Interviewer: What is the target, and where on it does the antibody sit?

Designer: It is an EF-hand domain-containing protein from the plant order Malpighiales, and the sequence may be one domain of it. EF-hands are helix-loop-helix motifs, many of which bind calcium in an acidic loop. The binder is an antibody Fv, a heavy-chain and a light-chain variable domain.

Interviewer: Here are the two starting points.
Target: MRQISTKGASKRLDEAQLRKIFIQFDANGDHVLSKEEIKKAFEHLGAVIPGYRANRGISHADANGDGQVNLTDELDDLVKYAVRVGYSVK
Starting binder: VH: EVQLLESGGGLEQPGGSLRLSCVVSGFTVSSYSMNWVRQAPGKGLEWVAIIFSILGNTYHADSVKGRFTISRDDSKNTLFLQMNNLRAEDTAVYYCTTDELDVGFITFDFWGQGTLVTVSS VL: DIVMTQSPLSLPVSPGEPASISCRSTQSSKKKKTISPDWYLQKPGQSPQLLIYLADNRASGVPDRFSGSGSGTYFTLKISRVEAEDFGVYYCVQDLHIPITFGQGTKLEIK

Co-folded model of the target and the binder:
């Protein structure tokens, strides 16, 4: 029976994949994800209520409170939230 | 079988322009993210630009931003790099690359053979 | 930007000996950024080829004498027993953050 260590490795791989997905939704290339862009990312990932997921993700990741998630400092927290609530690629 | 074939390299003067092409076979060019990576003679690898599959949005390295533009043409199954205002430091072999076709863990999974760009007066 | 620094830059080794190459990231932000670099080999006159992805996963067809390890900001590629086909330049690269950045390369060469 495989243990927690296998699950931990899968979580790290899921984070890497999800991070690469979220980056793709910075449509104008300004290194910041707007709420609408995050909503579209969660839609792509199969969220039933993407707006709710976007709001929750921003609340976990938006350290400066501007309603957006920058790709340099805040994206890792958004990705960790997404993994914690069960999102993965394919 | 996946194949990437670059062309369009050559000798150009500083301030000139070149357009590199990468003809793709084995998959549709818009289905996966694609990159240009360059290597100056005797030097290391340098990422130049990416075009993402989902929205077709792009990023460019600061060293080429405003001068180079990555793009693709689905009807020709071809990736492009438009290179304007060339400088001597742009002299390099240019590789096109694509990400992992199935899983998406790997950004530089397949590489072309490269095309040489030489910029000198 | 995340800077990837490799060590050593040149590594002379005899066939049959082990080899170890390190890759270290430096970050300008106070927030810790997740890094899981890939490793590539470029043999003379060839395009780069993938060896290891996301720090410790061997790519398909790569011999098990190659292994990757590390976490945080420090990562290592090891070759348990160098073969004749292993000589060339090894690069680490991080691709989880834009801009994508390569290490300077480590030339593995015959002692």
């Amino acid at each position: 029976m495989r243990q927690i260590s296998t699950k931990g490795a899968s979580k790290r791989l899921d984070e890497a994949q999800l991070r690469k997905i979220f980056i793709q939704f910075d449509a104008n290339g300004d290194h910041v994800l707007s709420k609408e862009e995050i909503k579209k990312a969660f839609e792509h990932l199969g969220a039933v209520i993407p707006g709710y997921r976007a709001n929750r993700g921003i609340s976990h990741a938006d350290a400066n409170g501007d309603g957006q998630v920058n790709l340099t400092d805040e994206l890792d927290d958004l990705v960790k939230y997404a993994v914690r609530v069960g999102y993965s690629v394919k | 079988e996946v194949q990437l074939l670059e062309s369009g390299g050559g000798l150009e003067q500083p301030g000139g322009s070149l357009r590199l092409s990468c003809v793709v076979s084995g998959f549709t060019v818009s289905s996966y993210s694609m990159n240009w990576v360059r290597q100056a003679p005797g030097k290391g690898l340098e990422w130049v630009a990416i075009i993402f599959s989902i929205l077709g949005n792009t990023y460019h390295a600061d060293s080429v931003k405003g001068r180079f533009t990555i793009s693709r043409d689905d009807s020709k199954n071809t990736l492009f790099l438009q290179m304007n205002n060339l400088r001597a430091e742009d002299t390099a072999v240019y590789y096109c690359t694509t990400d992992e076709l199935d899983v998406g863990f790997i950004t530089f999974d397949f590489w072309g053979q490269g095309t040489l760009v030489t910029v000198s007066s | 930007d995340i800077v990837m620094t490799q060590s050593p830059l040149s590594l002379p080794v005899s066939p049959g000996e082990p080899a170890s190459i390190s890759c270290r990231s430096t970050q300008s932000s106070k927030k810790k950024k997740t890094i899981s670099p890939d490793w590539y080999l470029q043999k003379p006159g060839q395009s780069p080829q993938l060896l290891i992805y996301l720090a410790d996963n061997r790519a398909s067809g790569v011999p098990d004498r190659f292994s990757g390890s590390g976490s945080g900001t420090y990562f290592t590629l090891k070759i348990s027993r160098v073969e004749a086909e292993d000589f060339g330049v090894y690069y680490c690269v991080q691709d989880l953050h834009i801009p994508i950045t390569f290490g300077q390369g480590t030339k593995l060469e015959i002692k």
Which surfaces meet?

Designer: Numbering here simply runs along each chain. The heavy-chain covers target residues I23 to H31, where a helix runs into a loop. The light-chain covers R12, A16 and R19 on one side and the acidic stretch D73 to D77 on the other. Target K20 lies between the chains. The structures are modelled, and every effect we discuss is computed from the interface, with no experiment behind it. Each mutant is built on the parent, the best design so far, and replaces it only if it is predicted to bind better.

Interviewer: The first mutant combines heavy-chain I54→W with light-chain D95→E and I98→F. What do the old residues do?

Designer: In CDR-H2, I54 packs on target Q24, F25 and H44, and its backbone bonds to Q24. In CDR-L3, D95 forms a salt bridge with K20 and I98 packs on H31. The mutant is predicted to weaken binding, so the parent stays. The model finds no reliable placement for the new side chains. All three are bulkier, so crowding is a plausible cause, but the changes can't be separated.

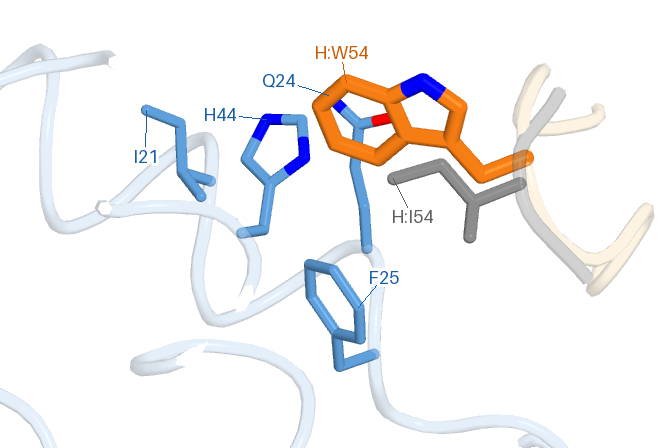
Heavy-chain I54→W, with the old side chain in gray, the new one in orange and target residues I21, Q24, F25 and H44 in blue. Each close-up shows one of several predicted models, with close polar atoms joined by dashes; the discussion ignores those that don't recur across predictions.

Interviewer: Next, heavy-chain S33→D alone, in CDR-H1. Does S33 matter?

Designer: It makes only slight contact with target Q24. Even so, the predicted effect is strongly negative, and the parent is kept. No dependable pose emerges, so there are no new contacts to read. One inference is that a negative charge is costly beside a neutral residue such as Q24.

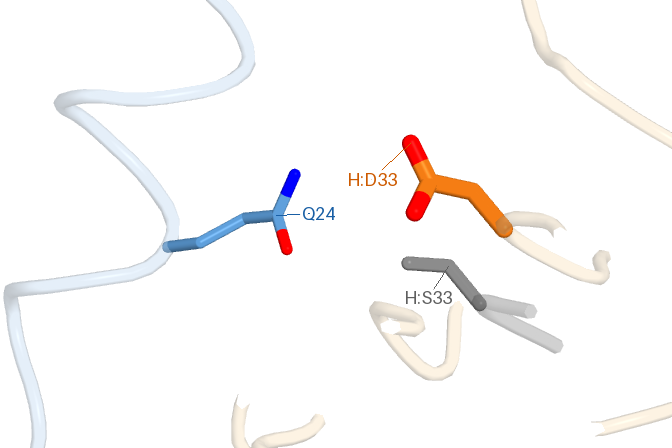
Heavy-chain S33→D beside target residue Q24.

Interviewer: Then heavy-chain N57→S, in CDR-H2?

Designer: The N57 side chain bonds to the backbone of target Q24 and D26 and packs on A27. The predicted effect is close to neutral, so the parent is unchanged. S57 keeps the bond to Q24 and the packing on A27 but loses the bond to D26, while heavy-chain Y59 gains packing on I23. Serine is smaller but still polar, which probably explains why so little changes.

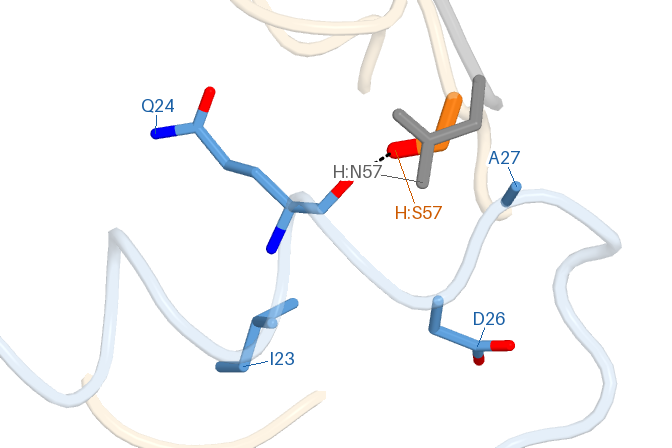
Heavy-chain N57→S near target residues I23, Q24, D26 and A27.

Interviewer: Now a pair: heavy-chain I54→D and light-chain D95→N.

Designer: I54 is the residue packed on target Q24, F25 and H44, and D95 is the salt-bridge partner of K20. Together the changes are predicted to weaken binding, and the parent stands. Neither new residue settles into a trustworthy position. One change puts a charge where a greasy side chain packed, and the other removes a charge that had a partner. Either could contribute.

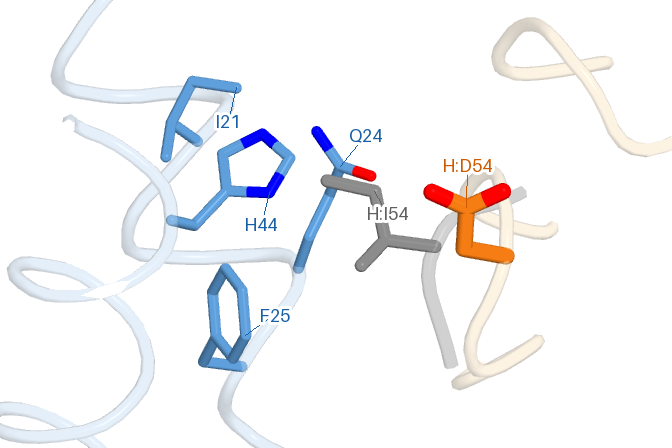
Heavy-chain I54→D near target residues I21, Q24, F25 and H44.

Interviewer: And heavy-chain F52→S with light-chain N57→Q?

Designer: F52, in CDR-H2, packs on target I23 and Q24. Light-chain N57, in CDR-L2, only grazes R12 and L13. This mutant also scores as a weaker binder, so it is dropped. The model offers no firm contacts for either replacement. Serine lacks the aromatic ring that covered I23, which is the likelier source of the loss, though the pair was not split.

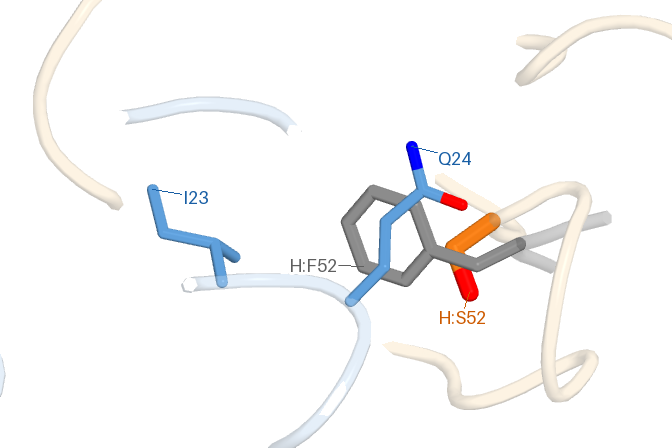
Heavy-chain F52→S near target residues I23 and Q24.

Interviewer: What about light-chain H97→Y by itself, in CDR-L3?

Designer: H97 bonds to target R19 and packs on it. The change is predicted to strengthen binding, and the mutant becomes the parent. Y97 still packs on R19, and now also packs on D76 and bonds to it. In exchange, light-chain K31 loses its packing on D73, and T34 loses its backbone bond to D76. The larger aromatic ring probably covers more of this surface.

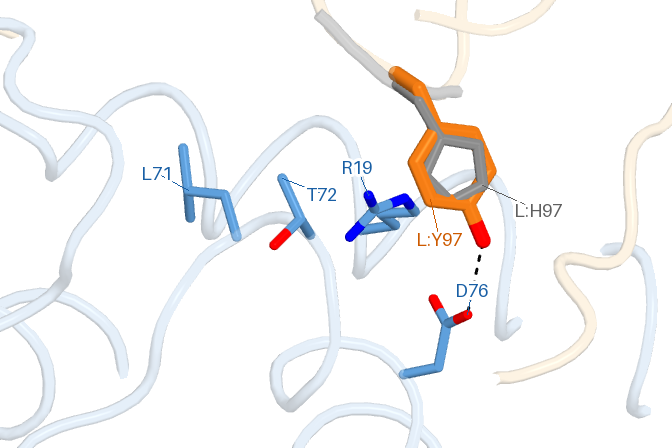
Light-chain H97→Y near target residues R19, L71, T72 and D76.

Interviewer: From that parent, heavy-chain F105→D comes with light-chain Y97→L.

Designer: F105, in CDR-H3, packs on target L13 and Q17, and its backbone bonds to K20. Y97 has the R19 and D76 contacts just described. Binding is predicted to weaken severely, so Y97 and F105 both remain. The mutant has no confident placement. Aspartate can't replace greasy packing on L13, and leucine has neither tyrosine's ring nor its polar group. The share of each is unknown.

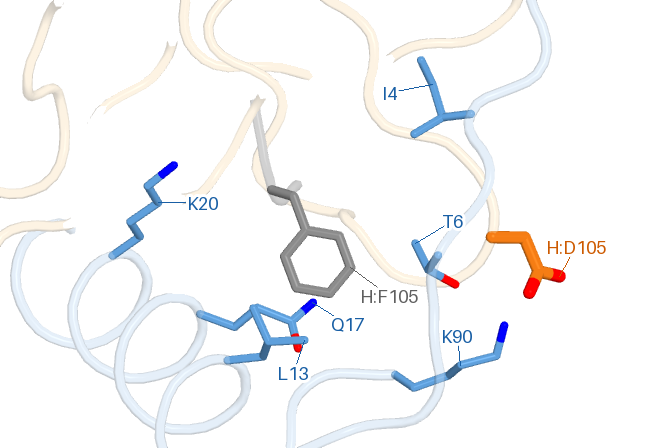
Heavy-chain F105→D laid onto the earlier design's pose, near target residues I4, T6, L13, Q17, K20 and K90.

Interviewer: Two heavy-chain changes in CDR-H2 next: F52→T and L55→Q.

Designer: F52 packs on target I23 and Q24, and L55 on F25 and A27. The predicted effect is negative, and large; the parent holds. No contacts can be assigned with confidence. Both changes swap greasy side chains for polar ones against a partly greasy patch, which likely costs packing.

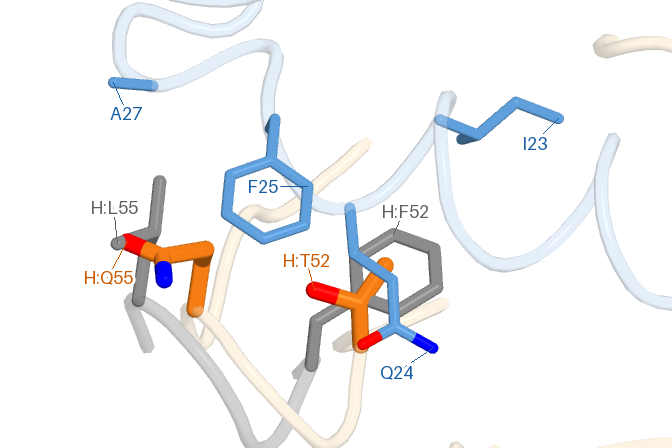
Heavy-chain F52→T and L55→Q near target residues I23, Q24, F25 and A27.

Interviewer: Then a triple: heavy-chain F52→S and Y59→H, plus light-chain L96→K.

Designer: Y59, in CDR-H2, packs on target I23, G29 and H31 and bonds to D26. L96, in CDR-L3, packs on A16, and its backbone bonds to R19. F52 still covers I23 and Q24. The triple is predicted to be a much weaker binder and is set aside. Its pose is unresolved. Losing aromatic cover and placing a lysine near the positive R19 and K20 could both hurt, but the blame can't be divided.

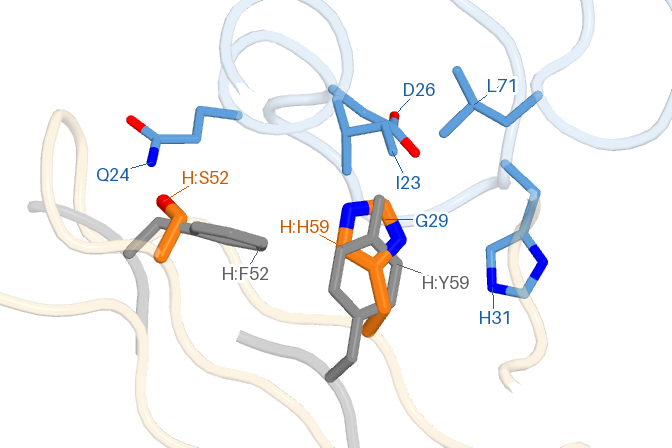
Heavy-chain F52→S and Y59→H near target residues I23, Q24, D26, G29, H31 and L71.

Interviewer: Another triple: heavy-chain S53→N and G104→W, with light-chain L96→Y.

Designer: S53, in CDR-H2, and G104, in CDR-H3, have only marginal contact with target Q24 and K20 respectively. L96 has its packing on A16 and backbone bond to R19. Binding is predicted to weaken, leaving the parent in place. N53 still only brushes Q24, and W104 does little more than touch Q17. Y96 keeps the backbone bond but packs on R19 instead of A16. The large tryptophan gains little for its size, though no single change can be blamed.

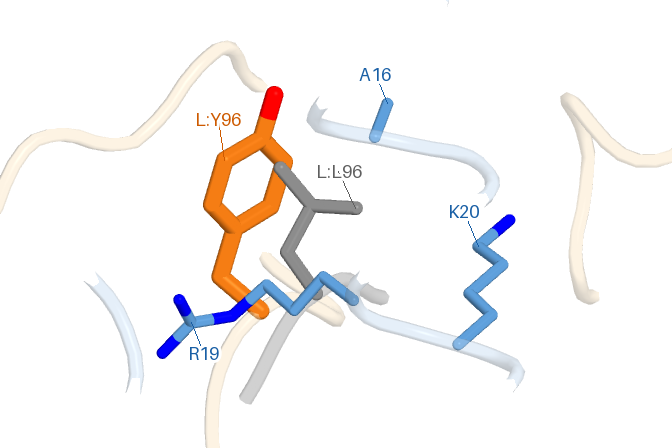
Light-chain L96→Y near target residues A16, R19 and K20.

Interviewer: How does light-chain I98→P do alone?

Designer: I98 packs on target H31. The prediction shows essentially no difference, so isoleucine stays. P98 packs on I23 instead. Elsewhere, heavy-chain D99 gains a salt bridge with K20 and F105 packs on K20, while L55 loses A27 and V103 loses its backbone bond to Q17. These gains and losses may roughly cancel.

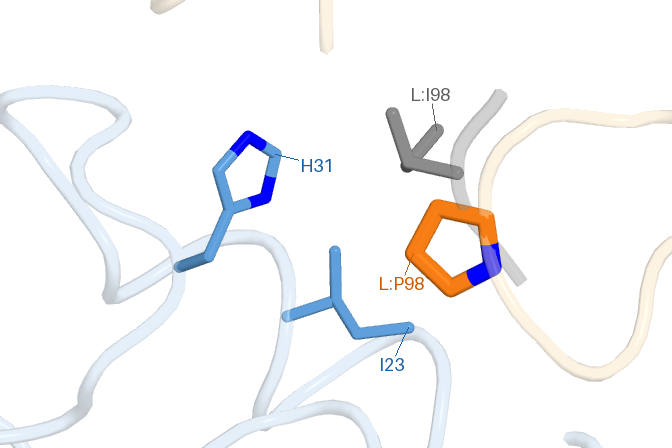
Light-chain I98→P near target residues I23 and H31.

Interviewer: Next, heavy-chain L55→I with V103→L?

Designer: L55 packs on target F25 and A27, and V103, in CDR-H3, makes a backbone bond to Q17. The pair is predicted to strengthen binding, and both changes carry forward in a new parent. I55 packs on Q24 as well as F25 and A27, while L103 hardly contacts Q17. Heavy-chain S53 gains a backbone bond to Q24, N57 packs on D26, and F105 packs on A16. The cost is F105's backbone bond and light-chain D95's salt bridge, both to K20. The wider greasy contact of I55 is a likely help, but the pair was not separated.

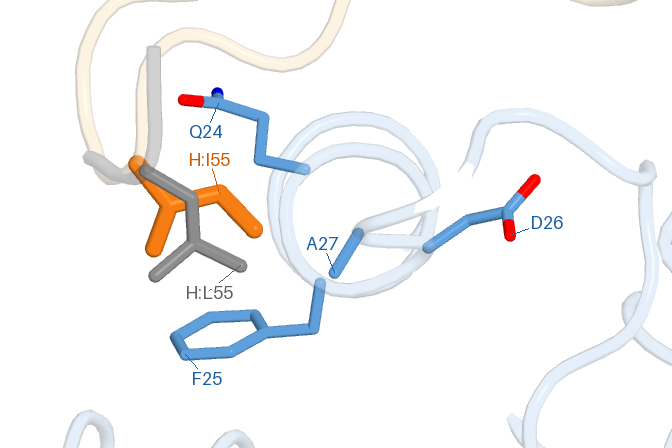
Heavy-chain L55→I near target residues Q24, F25, D26 and A27.

Interviewer: Back to heavy-chain S33, now S33→H, alongside I106→Y.

Designer: In this parent S33 has no steady target contact, and I106, in CDR-H3, lightly touches K20. The predicted effect is negative, so neither change is kept. H33 does pack on Q24, and light-chain D95 regains its salt bridge with K20. Y106 has no lasting contact, and F105 loses A16. The contacts alone don't explain the result.

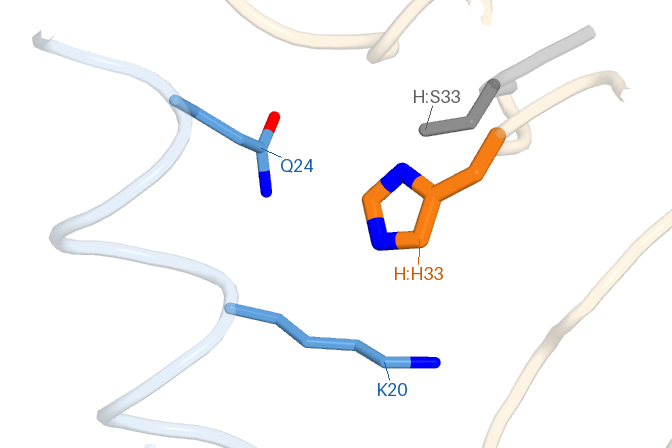
Heavy-chain S33→H near target residues K20 and Q24.

Interviewer: And heavy-chain S33→R with Y59→M?

Designer: S33 is still without a steady contact. Y59 packs on target I23, D26, G29 and H31 and bonds to D26. Binding is predicted to weaken greatly, and the parent survives. The new side chains have no reliable pose. Methionine is greasy but lacks tyrosine's polar group, so the D26 bond is a probable loss. The arginine may add its own cost.

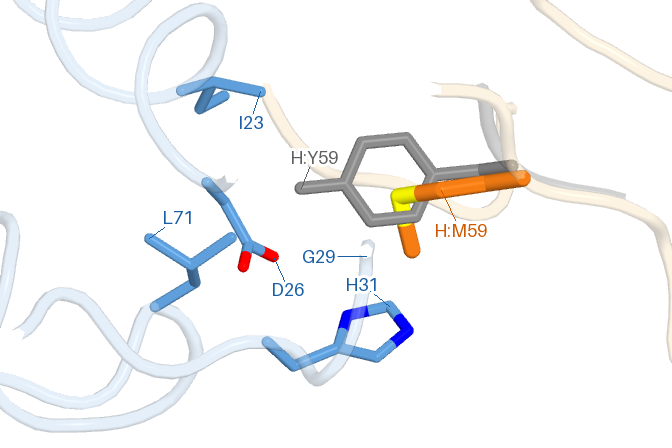
Heavy-chain Y59→M laid onto the earlier design's pose, near target residues I23, D26, G29, H31 and L71.

Interviewer: Y59 again, as Y59→N, with T107→D, both heavy-chain.

Designer: Y59 has the contacts I just listed, and T107, in CDR-H3, has none that last. This mutant, too, is predicted to bind less well and is not adopted. The pose shifts. N59 merely skims G29 and H31, and D107 touches nothing steadily. Heavy-chain I54 gains I21, N57 bonds to the backbone of Q24, and L101 packs on K20, but S53 loses both bonds to Q24 and I55 its packing there. Asparagine is polar but small and has no ring, which probably leaves this loop poorly covered.

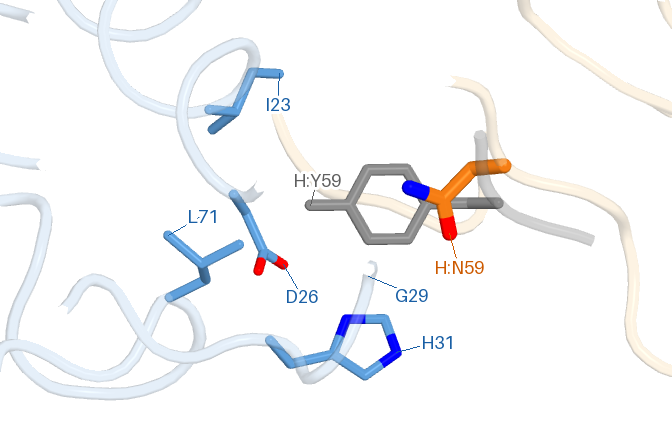
Heavy-chain Y59→N near target residues I23, D26, G29, H31 and L71.

Interviewer: Now heavy-chain S53→R, light-chain L54→V and light-chain Y97→F together.

Designer: S53 bonds to target Q24 through both backbone and side chain. L54, in CDR-L2, packs on L13, and its backbone bonds to R12. Y97 packs on R19 and D76 and bonds to D76. The trio is predicted to strengthen binding by a wide margin, and all three changes enter the parent. R53 keeps the backbone bond, V54 packs on R12, L13 and A16, and F97 packs on R19 and T72, giving up D76. The pose shifts, so heavy-chain L101 now packs on A16 and Q17 and bonds to Q17 through its backbone. Y59 loses packing on D26, and F105 loses L13 and A16. Broader greasy contact is a reasonable explanation, but no one change earns the credit.

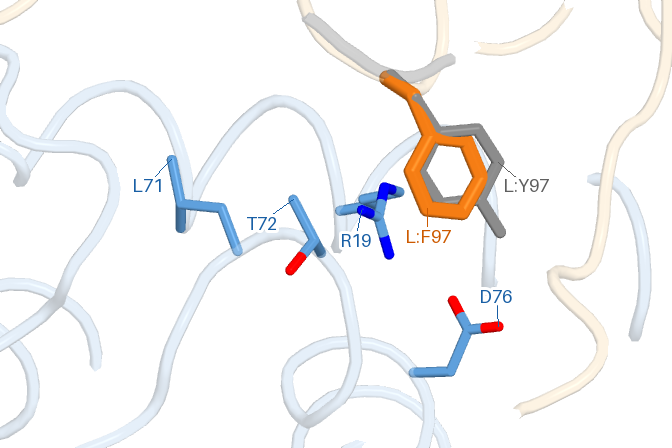
Light-chain Y97→F near target residues R19, L71, T72 and D76.

Interviewer: What happens with heavy-chain D102→M, in CDR-H3?

Designer: D102 packs on target I21 and bonds to Q24. The change is predicted to weaken binding, so aspartate remains. M102 has only a faint contact with Q24. Heavy-chain Y59 regains packing on D26 and G104 gains a backbone bond to Q17, but L101 loses its own. Methionine can't replace the polar bond to Q24, a likely reason for the drop.

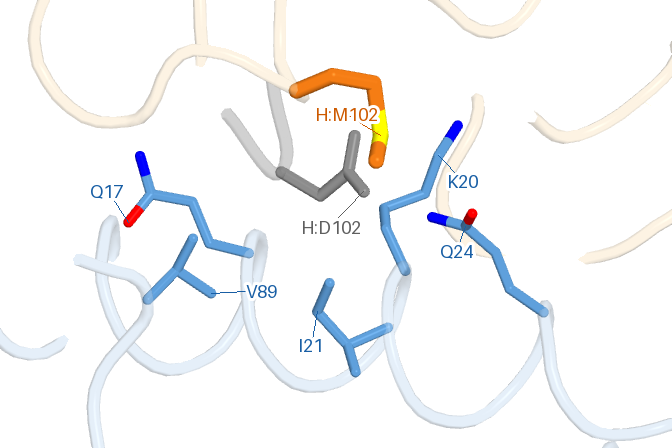
Heavy-chain D102→M near target residues Q17, K20, I21, Q24 and V89.

Interviewer: That completes the series. Which design comes out best?

Designer: The parent that D102→M was tested on. It differs from the start by heavy-chain S53→R, L55→I and V103→L, and light-chain L54→V and H97→Y→F. Its binding is predicted to be much stronger than the starting design's.
Final binder: VH: EVQLLESGGGLEQPGGSLRLSCVVSGFTVSSYSMNWVRQAPGKGLEWVAIIFRIIGNTYHADSVKGRFTISRDDSKNTLFLQMNNLRAEDTAVYYCTTDELDLGFITFDFWGQGTLVTVSS VL: DIVMTQSPLSLPVSPGEPASISCRSTQSSKKKKTISPDWYLQKPGQSPQLLIYVADNRASGVPDRFSGSGSGTYFTLKISRVEAEDFGVYYCVQDLFIPITFGQGTKLEIK

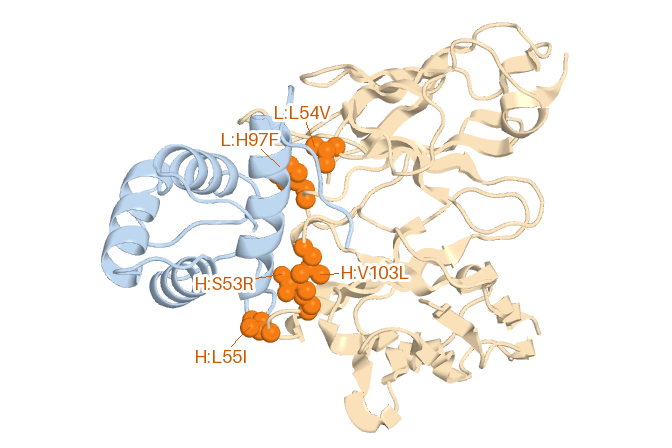
The whole final complex, with the target in pale blue, the binder in pale orange and the side chains that differ from the start as orange spheres.

Interviewer: So what does this target want from a binder?

Designer: The predictions favor a greasy heavy-chain CDR-H2 over target I23 to A27: F52, I54 and I55. Polar replacements at these positions appear only in weaker mutants, though always alongside other changes. Y59 should keep both its ring and its polar group, for I23, H31 and D26; histidine, methionine and asparagine all sit in losing combinations. Position 57 needs a small polar side chain, and asparagine and serine are nearly equal. D102 is worth keeping for Q24, since that change was tested alone.

On the light-chain, position 97 favors an aromatic ring against R19. Tyrosine beats histidine on its own, while phenylalanine's support comes from a group. V54 fits the greasy side of R12, L13 and A16, again with shared credit. Position 98 tolerates isoleucine or proline.

Charges should complement the target: light-chain D56 faces R12, D95 faces K20, and K31 faces D77. The K20 bridge looks useful rather than essential, because one improved mutant lacked it. D56 and K31 were never varied, so their value is inferred from contacts alone.

As for what to avoid, leave heavy-chain S33 small and neutral: aspartate alone is predicted to be very costly, and histidine and arginine appear only in weaker mutants. Be wary, too, of a positive charge at light-chain position 96, near R19 and K20, although lysine there was tried only in a group.